Client: The target is an HPt domain-containing protein from Spongiibacteraceae, possibly just one domain of it: MSERELNEKPSVDAQLATLQAEYIANLYERVLPVLSLWQDYIASDYSPELLRDVYRKVHAIAGTSSILNVKPIDRLSNQVQIKIQTVLQAADIETTLIAEIGLTLNEILDVAKSGDINAPPINLNT

The starting binder is a nanobody, numbered sequentially along its chain: QVQLVESGGGLVRTGGSLRLSCAASGSTLSTYIVKWYRQAPGLQREWIATISITGKLFYASSVEGRFTGSRENEETVYLYLNNLEPEDTAVYYCEVVTPFAPTSYWGQGTQVTVSS

Predicted complex (target, then binder):
């Protein structure tokens, strides 16, 4: 084994694992603004503009969680996106669906706060 | 369970002012979003103002600039009604809402009557 092989910088897999760990470590702080906007949505008597803002932030979290293989957040944030789209398309406010979104956002916050998140190693061949 | 009481209504002349109160019996309001509505005779209940848990204020366009919400303590939320017009005559209600559960509580209302 050559000395050059022993002195190479960290592999792509190691760099991705570092990015994943850093994302998880900061996830709670990324989610808090989403919950704040959600409360403003309710407080504004269901402003569609505020709901679109919530959607955009959840979409960003879903995308990053998918790329970095943060499974529970990827799954929960995609569920929230679908429910928000349903509310935005509906003629009337459905309080049951609003409550379901709120509960799912709180679950995302709880998972983010725990720090013990199911995040398998990132697999570039998939 | 939360029991709410609105108070502070009454009869005032056009241009007058009132302060409405929303208070919880045996509980605090610090963990609730507090929303104000009104219902004039023969009309649907209308949302008019909200005070968030952190004190952020939201208003319907019909009352913006004339009405002001305030959280002055943990037990009571106020709505200051200024420059009142006869069109503001209604029963005023508060609703408290939790942001992450399907529960809300209502009061029985306080009458505001604005004379010409």
């Amino acid at each position: 084994m050559s000395e050059r092989e022993l002195n190479e910088k960290p592999s792509v897999d190691a760099q991705l694992a570092t990015l994943q760990a850093e994302y998880i470590a900061n996830l709670y702080e990324r989610v808090l603004p989403v919950l704040s906007l959600w409360q403003d949505y309710i407080a504004s008597d269901y402003s569609p503009e505020l709901l679109r803002d919530v959607y955009r932030k959840v979409h960003a979290i879903a995308g990053t969680s998918s790329i970095l293989n943060v499974k529970p957040i990827d799954r929960l944030s995609n569920q929230v996106q679908i429910k928000i789209q349903t509310v935005l398309q509906a003629a009337d406010i459905e309080t049951t669906l609003i409550a379901e979104i709120g509960l799912t956002l709180n679950e995302i916050l709880d998972v983010a706060k725990s720090g013990d998140i199911n995040a398998p190693p990132i697999n570039l061949n998939t | 369970q939360v029991q709410l009481v609105e108070s502070g209504g009454g009869l005032v002349r056009t241009g007058g002012s009132l302060r409405l109160s929303c208070a919880a019996s045996g509980s605090t309001l610090s963990t609730y979003i507090v929303k104000w509505y009104r219902q004039a005779p023969g009309l649907q209940r209308e949302w008019i103002a909200t005070i968030s848990i952190t004190g952020k204020l939201f208003y319907a366009s019909s009352v913006e600039g004339r009405f002001t919400g305030s959280r002055e303590n943990e037990e009571t939320v106020y709505l200051y009604l200024n420059n009142l017009e006869p069109e503001d005559t209604a029963v005023y209600y508060c609703e408290v809402v939790t942001p992450f559960a399907p529960t809300s509580y209502w009061g029985q209302g306080t009458q505001v009557t604005v004379s010409s």

Where does it sit?

Consultant: On a mostly helical surface spanning target residues Leu35 to Tyr46 and Ile98 to Leu109. The structures and binding effects described here, however plausible, are only predictions.

Client: Do Lys35Ser in the binder's CDR1 and Ser52Asp in CDR2 together weaken predicted binding?

Consultant: Yes, severely. Lys35 starts with a salt bridge to target Asp45 and a hydrogen bond to the target's Ile42 backbone, while Ser52 only grazes target Ala43. The mutant has no reliable pose. Removing a positive charge and adding a negative one may both suit this acidic patch poorly.

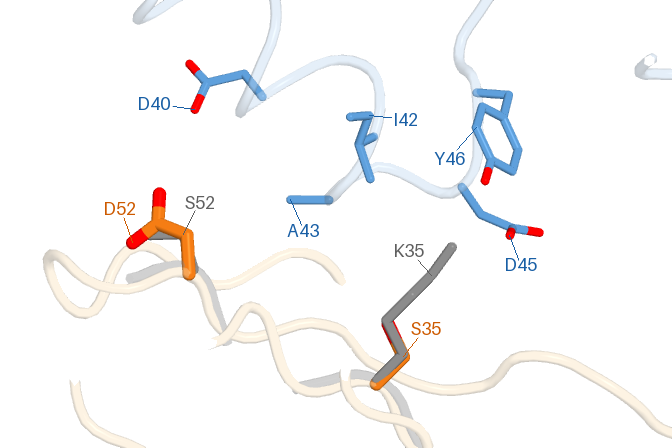
Lys35Ser and Ser52Asp overlaid on the earlier pose, with old side chains gray, new ones orange, and target residues including Ile42, Ala43 and Asp45 blue. Here and below, any dashes link polar atoms that lie close in one sampled model; the text goes by what most predictions agree on, which may be fewer bonds.

Client: Is Thr50Phe with Phe58His, both in CDR2, an improvement or a regression?

Consultant: A large predicted regression. Thr50 rests on target Ala43 and hydrogen-bonds to its backbone, which phenylalanine's side chain cannot do. Phe58 covers target Asp40, Ala43 and Ser44, and histidine is smaller and more polar. No dependable pose emerges, and either mutation could be responsible.

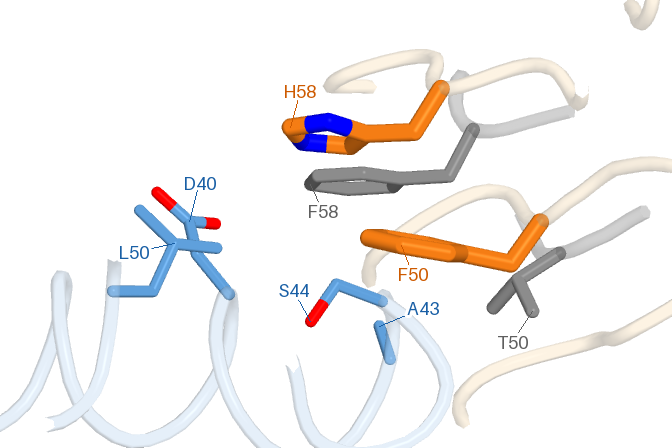
Thr50Phe and Phe58His near target Asp40, Ala43 and Ser44.

Client: Is the CDR2 mutant Ile53Val a stronger binder?

Consultant: No, it is predicted to be weaker. Ile53 just brushes target Gln39, and the shorter valine makes no lasting contact. That lost touch may matter, though it is a thin explanation.

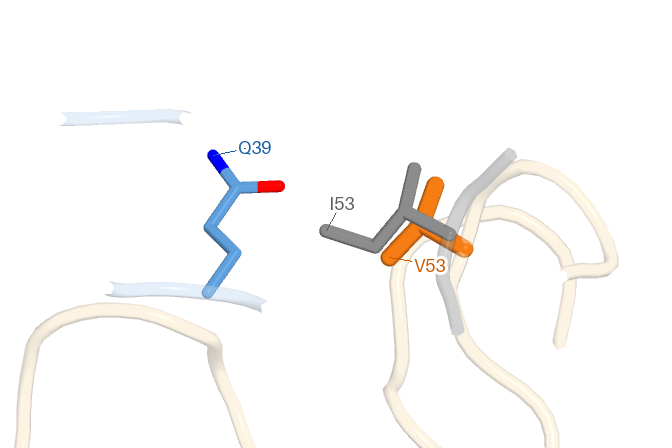
Ile53Val beside target Gln39.

Client: Does Pro99Phe in CDR3 strengthen binding?

Consultant: No, modelled binding gets weaker. Pro99 lies against target Gln39, its backbone hydrogen-bonded to target Trp38. Phenylalanine keeps Gln39 and reaches target Leu35 but loses that bond. Its binder neighbor Phe100 trades Leu35 and Trp38 for target Leu103, suggesting that proline helps position the loop.

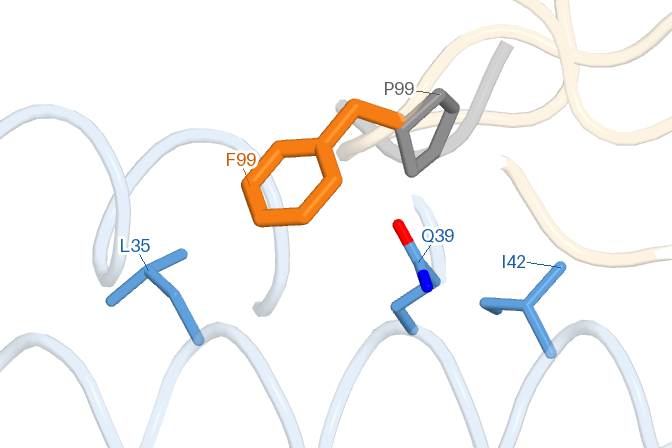
Pro99Phe with target Leu35, Gln39 and Ile42.

Client: Would swapping the incumbent for a mutant with Ile33Arg in CDR1 and Ser52Tyr improve our hit?

Consultant: No, the prediction is a major setback. Ile33 makes nonpolar contact with target Ile42 and Ala43, and Ser52 skims Ala43. The mutant finds no convincing pose, perhaps because a long charged residue and a bulky ring crowd this spot.

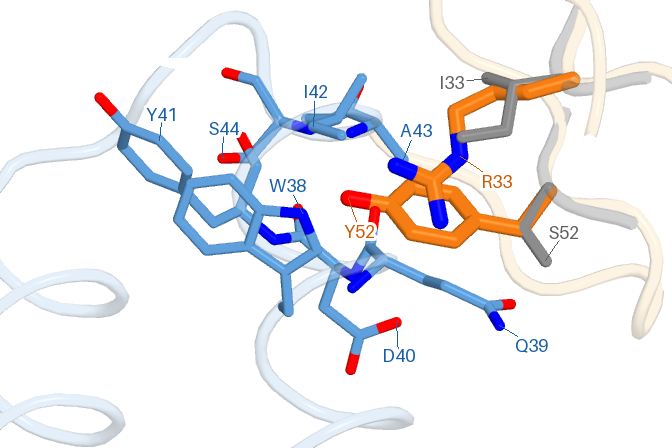
Ile33Arg and Ser52Tyr overlaid on the earlier pose, near target Ile42 and Ala43.

Client: Do Lys35Gly and Phe58Glu weaken binding?

Consultant: Yes, drastically in the prediction, leaving no trustworthy pose. Glycine cannot replace lysine's bonds to target Ile42 and Asp45, and glutamate would put a negative charge where the ring meets target Asp40. Their separate effects are unknown.

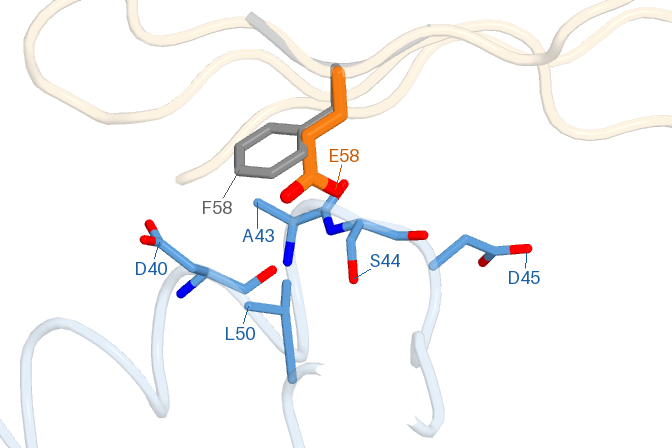
Phe58Glu overlaid on the earlier pose, near target Asp40, Ala43 and Ser44.

Client: Is Phe58Leu alone an improvement or a regression?

Consultant: A steep predicted regression, with the pose left uncertain. Leucine is still hydrophobic, so the contact with target Asp40, Ala43 and Ser44 seems to need the ring's broad, flat face.

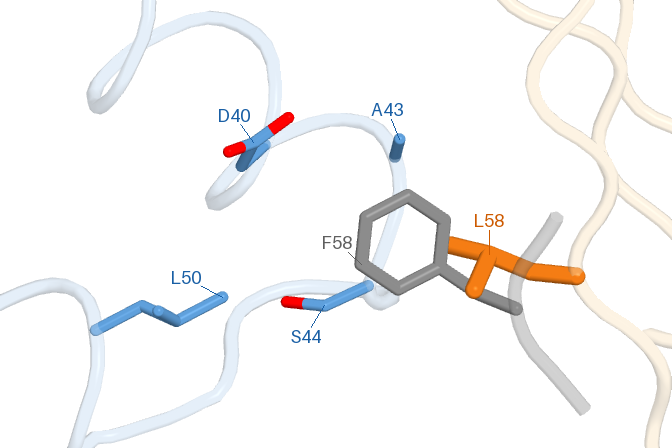
Phe58Leu beside target Asp40, Ala43 and Ser44.

Client: Is the CDR3 mutant with Phe100Gln and Pro102Ile a stronger binder?

Consultant: Yes, it is computed to be stronger and becomes the incumbent. Phe100 touches target Leu35, Trp38, Gln39 and Gly102, whereas glutamine meets only target Asn106. Pro102 scarcely reaches target Ala99, but isoleucine nestles against target Ile42 and Ile98. That hydrophobic contact might outweigh the lost ring, though this pair alone cannot establish it.

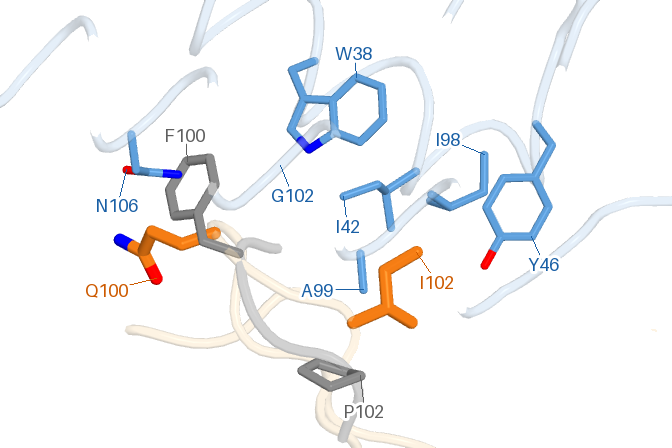
Phe100Gln and Pro102Ile with target Trp38, Ile42, Ile98 and Asn106.

Client: Does Phe58Ser strengthen the new incumbent's binding?

Consultant: No, predicted binding gets much weaker, and no clear pose remains. Small, polar serine presumably leaves target Asp40, Ala43 and Ser44 uncovered.

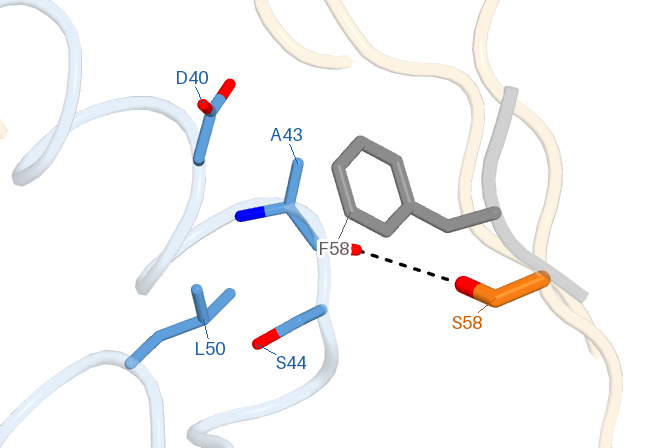
Phe58Ser near target Asp40, Ala43 and Ser44.

Client: Would adopting Ile33Val with Ile102Tyr improve our hit?

Consultant: No, it is expected to be a large setback. Valine keeps target Ala43 but loses target Ile42. Tyrosine keeps target Ile98 and adds Ala99, but also loses Ile42. Uncovering that hydrophobic residue from both sides may be the cost, though neither mutation can be singled out.

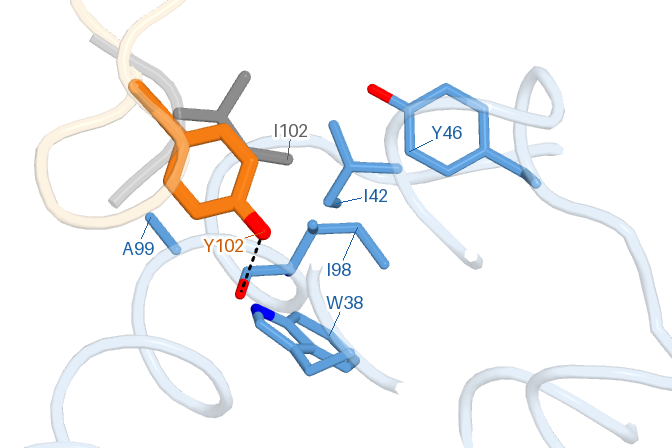
Ile102Tyr among target Ile42, Ile98 and Ala99.

Client: Does Phe58Ile weaken binding?

Consultant: Yes, predicted binding falls sharply, without a credible pose. Like leucine, branched isoleucine seems a poor substitute for a ring lying across target Asp40, Ala43 and Ser44.

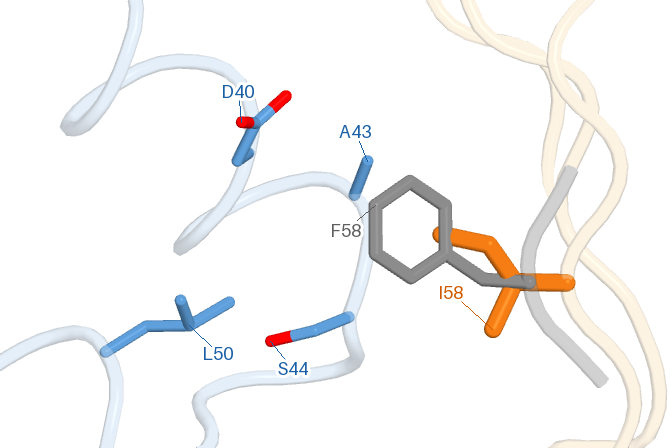
Phe58Ile beside target Asp40, Ala43 and Ser44.

Client: Is Lys35Tyr an improvement or a regression?

Consultant: A major computed regression, and the pose is unresolved. Tyrosine can donate a hydrogen bond, but it has no positive charge for target Asp45 and may be too bulky beside the target's Ile42 backbone.

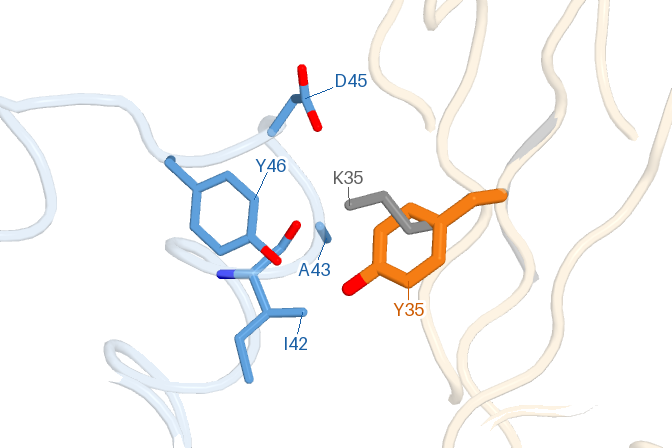
Lys35Tyr overlaid on the earlier pose, near target Ile42 and Asp45.

Client: Is Lys35Arg a stronger binder?

Consultant: No, it is predicted to be far weaker, with no reliable pose. Charge alone appears insufficient. Lysine's compact tip may reach both target Asp45 and the Ile42 backbone in a way that arginine's wider group cannot.

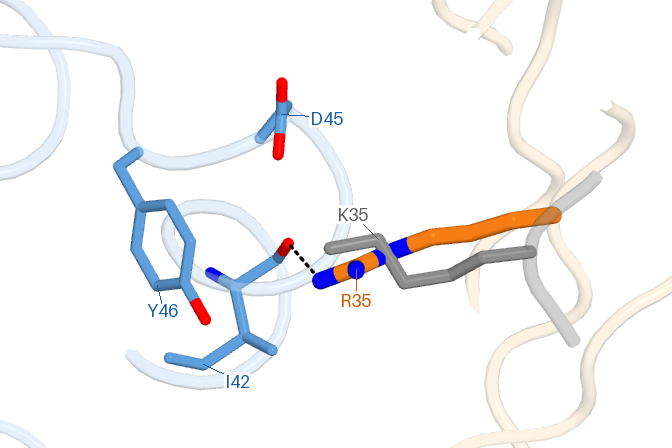
Lys35Arg near target Ile42, Asp45 and Tyr46.

Client: Does Gln100Phe strengthen binding?

Consultant: Yes, it strengthens predicted binding and gives the next incumbent. Glutamine touches only target Asn106. Phenylalanine adds target Leu35, Gly102, Leu105 and Leu109, a largely nonpolar bed suited to a ring, and its backbone hydrogen-bonds to target Trp38.

Elsewhere in the binder, Pro99 exchanges packing on target Gln39 for a backbone hydrogen bond to it, Ala101 meets target Ile42, and Ile102 gains target Gly102. Only Pro102Ile now differs from the start, so that mutation is beneficial by itself in the predictions.

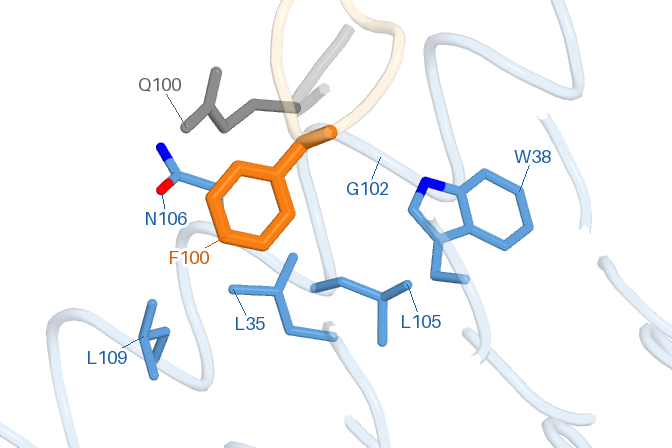
Gln100Phe with target Leu35, Trp38, Gly102, Leu105, Asn106 and Leu109.

Client: Would switching to Ser52Thr improve our hit?

Consultant: No, it is a modelled setback. Ser52 has no persistent contact in this incumbent. Threonine grazes target Ala43, while binder Ile33 loses its hold on target Ile42 and Ala43. The extra methyl may disturb that neighboring packing.

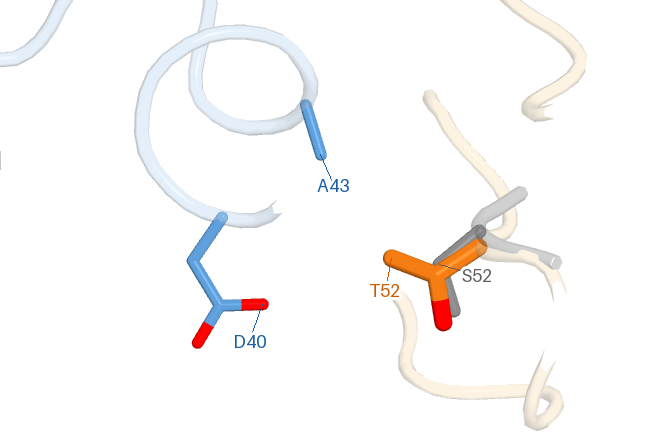
Ser52Thr near target Asp40 and Ala43.

Client: Does Thr103Arg in CDR3 weaken binding?

Consultant: No, it strengthens predicted binding, and this mutant becomes the incumbent. Neither threonine nor arginine touches the target consistently, so contacts do not explain the gain. Longer-range attraction to an acidic target is one possibility.

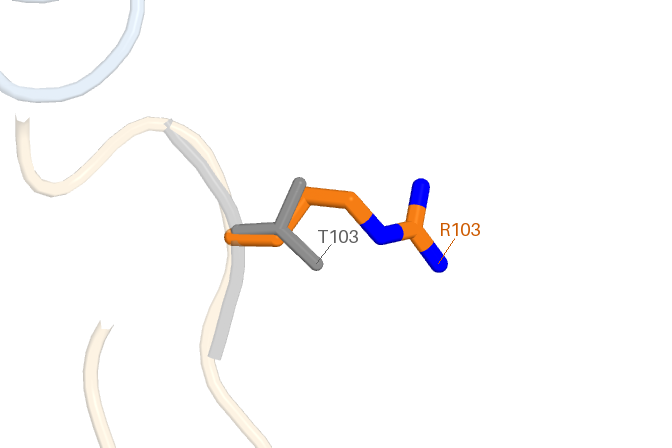
Thr103Arg, with no target residue close enough to be drawn.

Client: Which design is best overall?

Consultant: That last incumbent, carrying Pro102Ile and Thr103Arg. It has a confidently modelled interface and is predicted to bind far better than the start: QVQLVESGGGLVRTGGSLRLSCAASGSTLSTYIVKWYRQAPGLQREWIATISITGKLFYASSVEGRFTGSRENEETVYLYLNNLEPEDTAVYYCEVVTPFAIRSYWGQGTQVTVSS

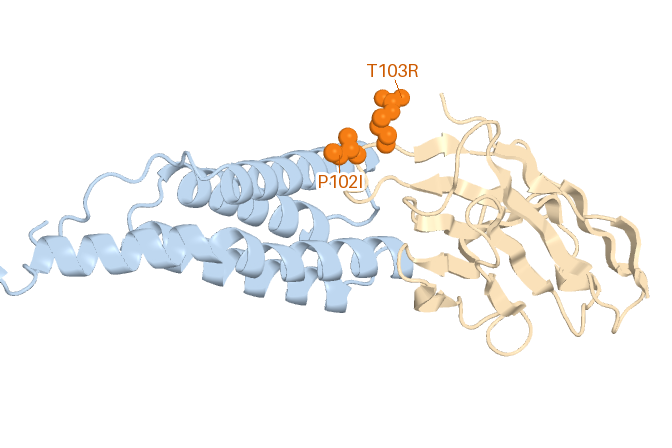
The final complex, target pale blue and binder pale orange, with the side chains changed by Pro102Ile and Thr103Arg as orange spheres.

Client: What does this target want from a binder?

Consultant: Along target Asp40 to Asp45, the predictions favor the original binder side chains: Lys35 for Asp45 and the Ile42 backbone, the Phe58 ring over Asp40, Ala43 and Ser44, and nonpolar Ile33 on Ile42 and Ala43. Binder Thr50 hydrogen-bonds to Ala43, Lys56 pairs with Asp40, and framework Trp47 rests on Ser44 and Asp45. Those three, like Ile33, are never mutated alone, so their individual importance is less certain.

In CDR3, the predictions favor Pro99, a phenylalanine at 100 among the target's leucines, and a hydrophobic isoleucine at 102, which finishes against target Gly102 and Leu103. They also favor arginine at binder position 103, for unclear reasons.

They argue against replacing Lys35, even with arginine, giving up the ring at 58, enlarging Ser52, shortening Ile53 or putting a bulky ring at 99.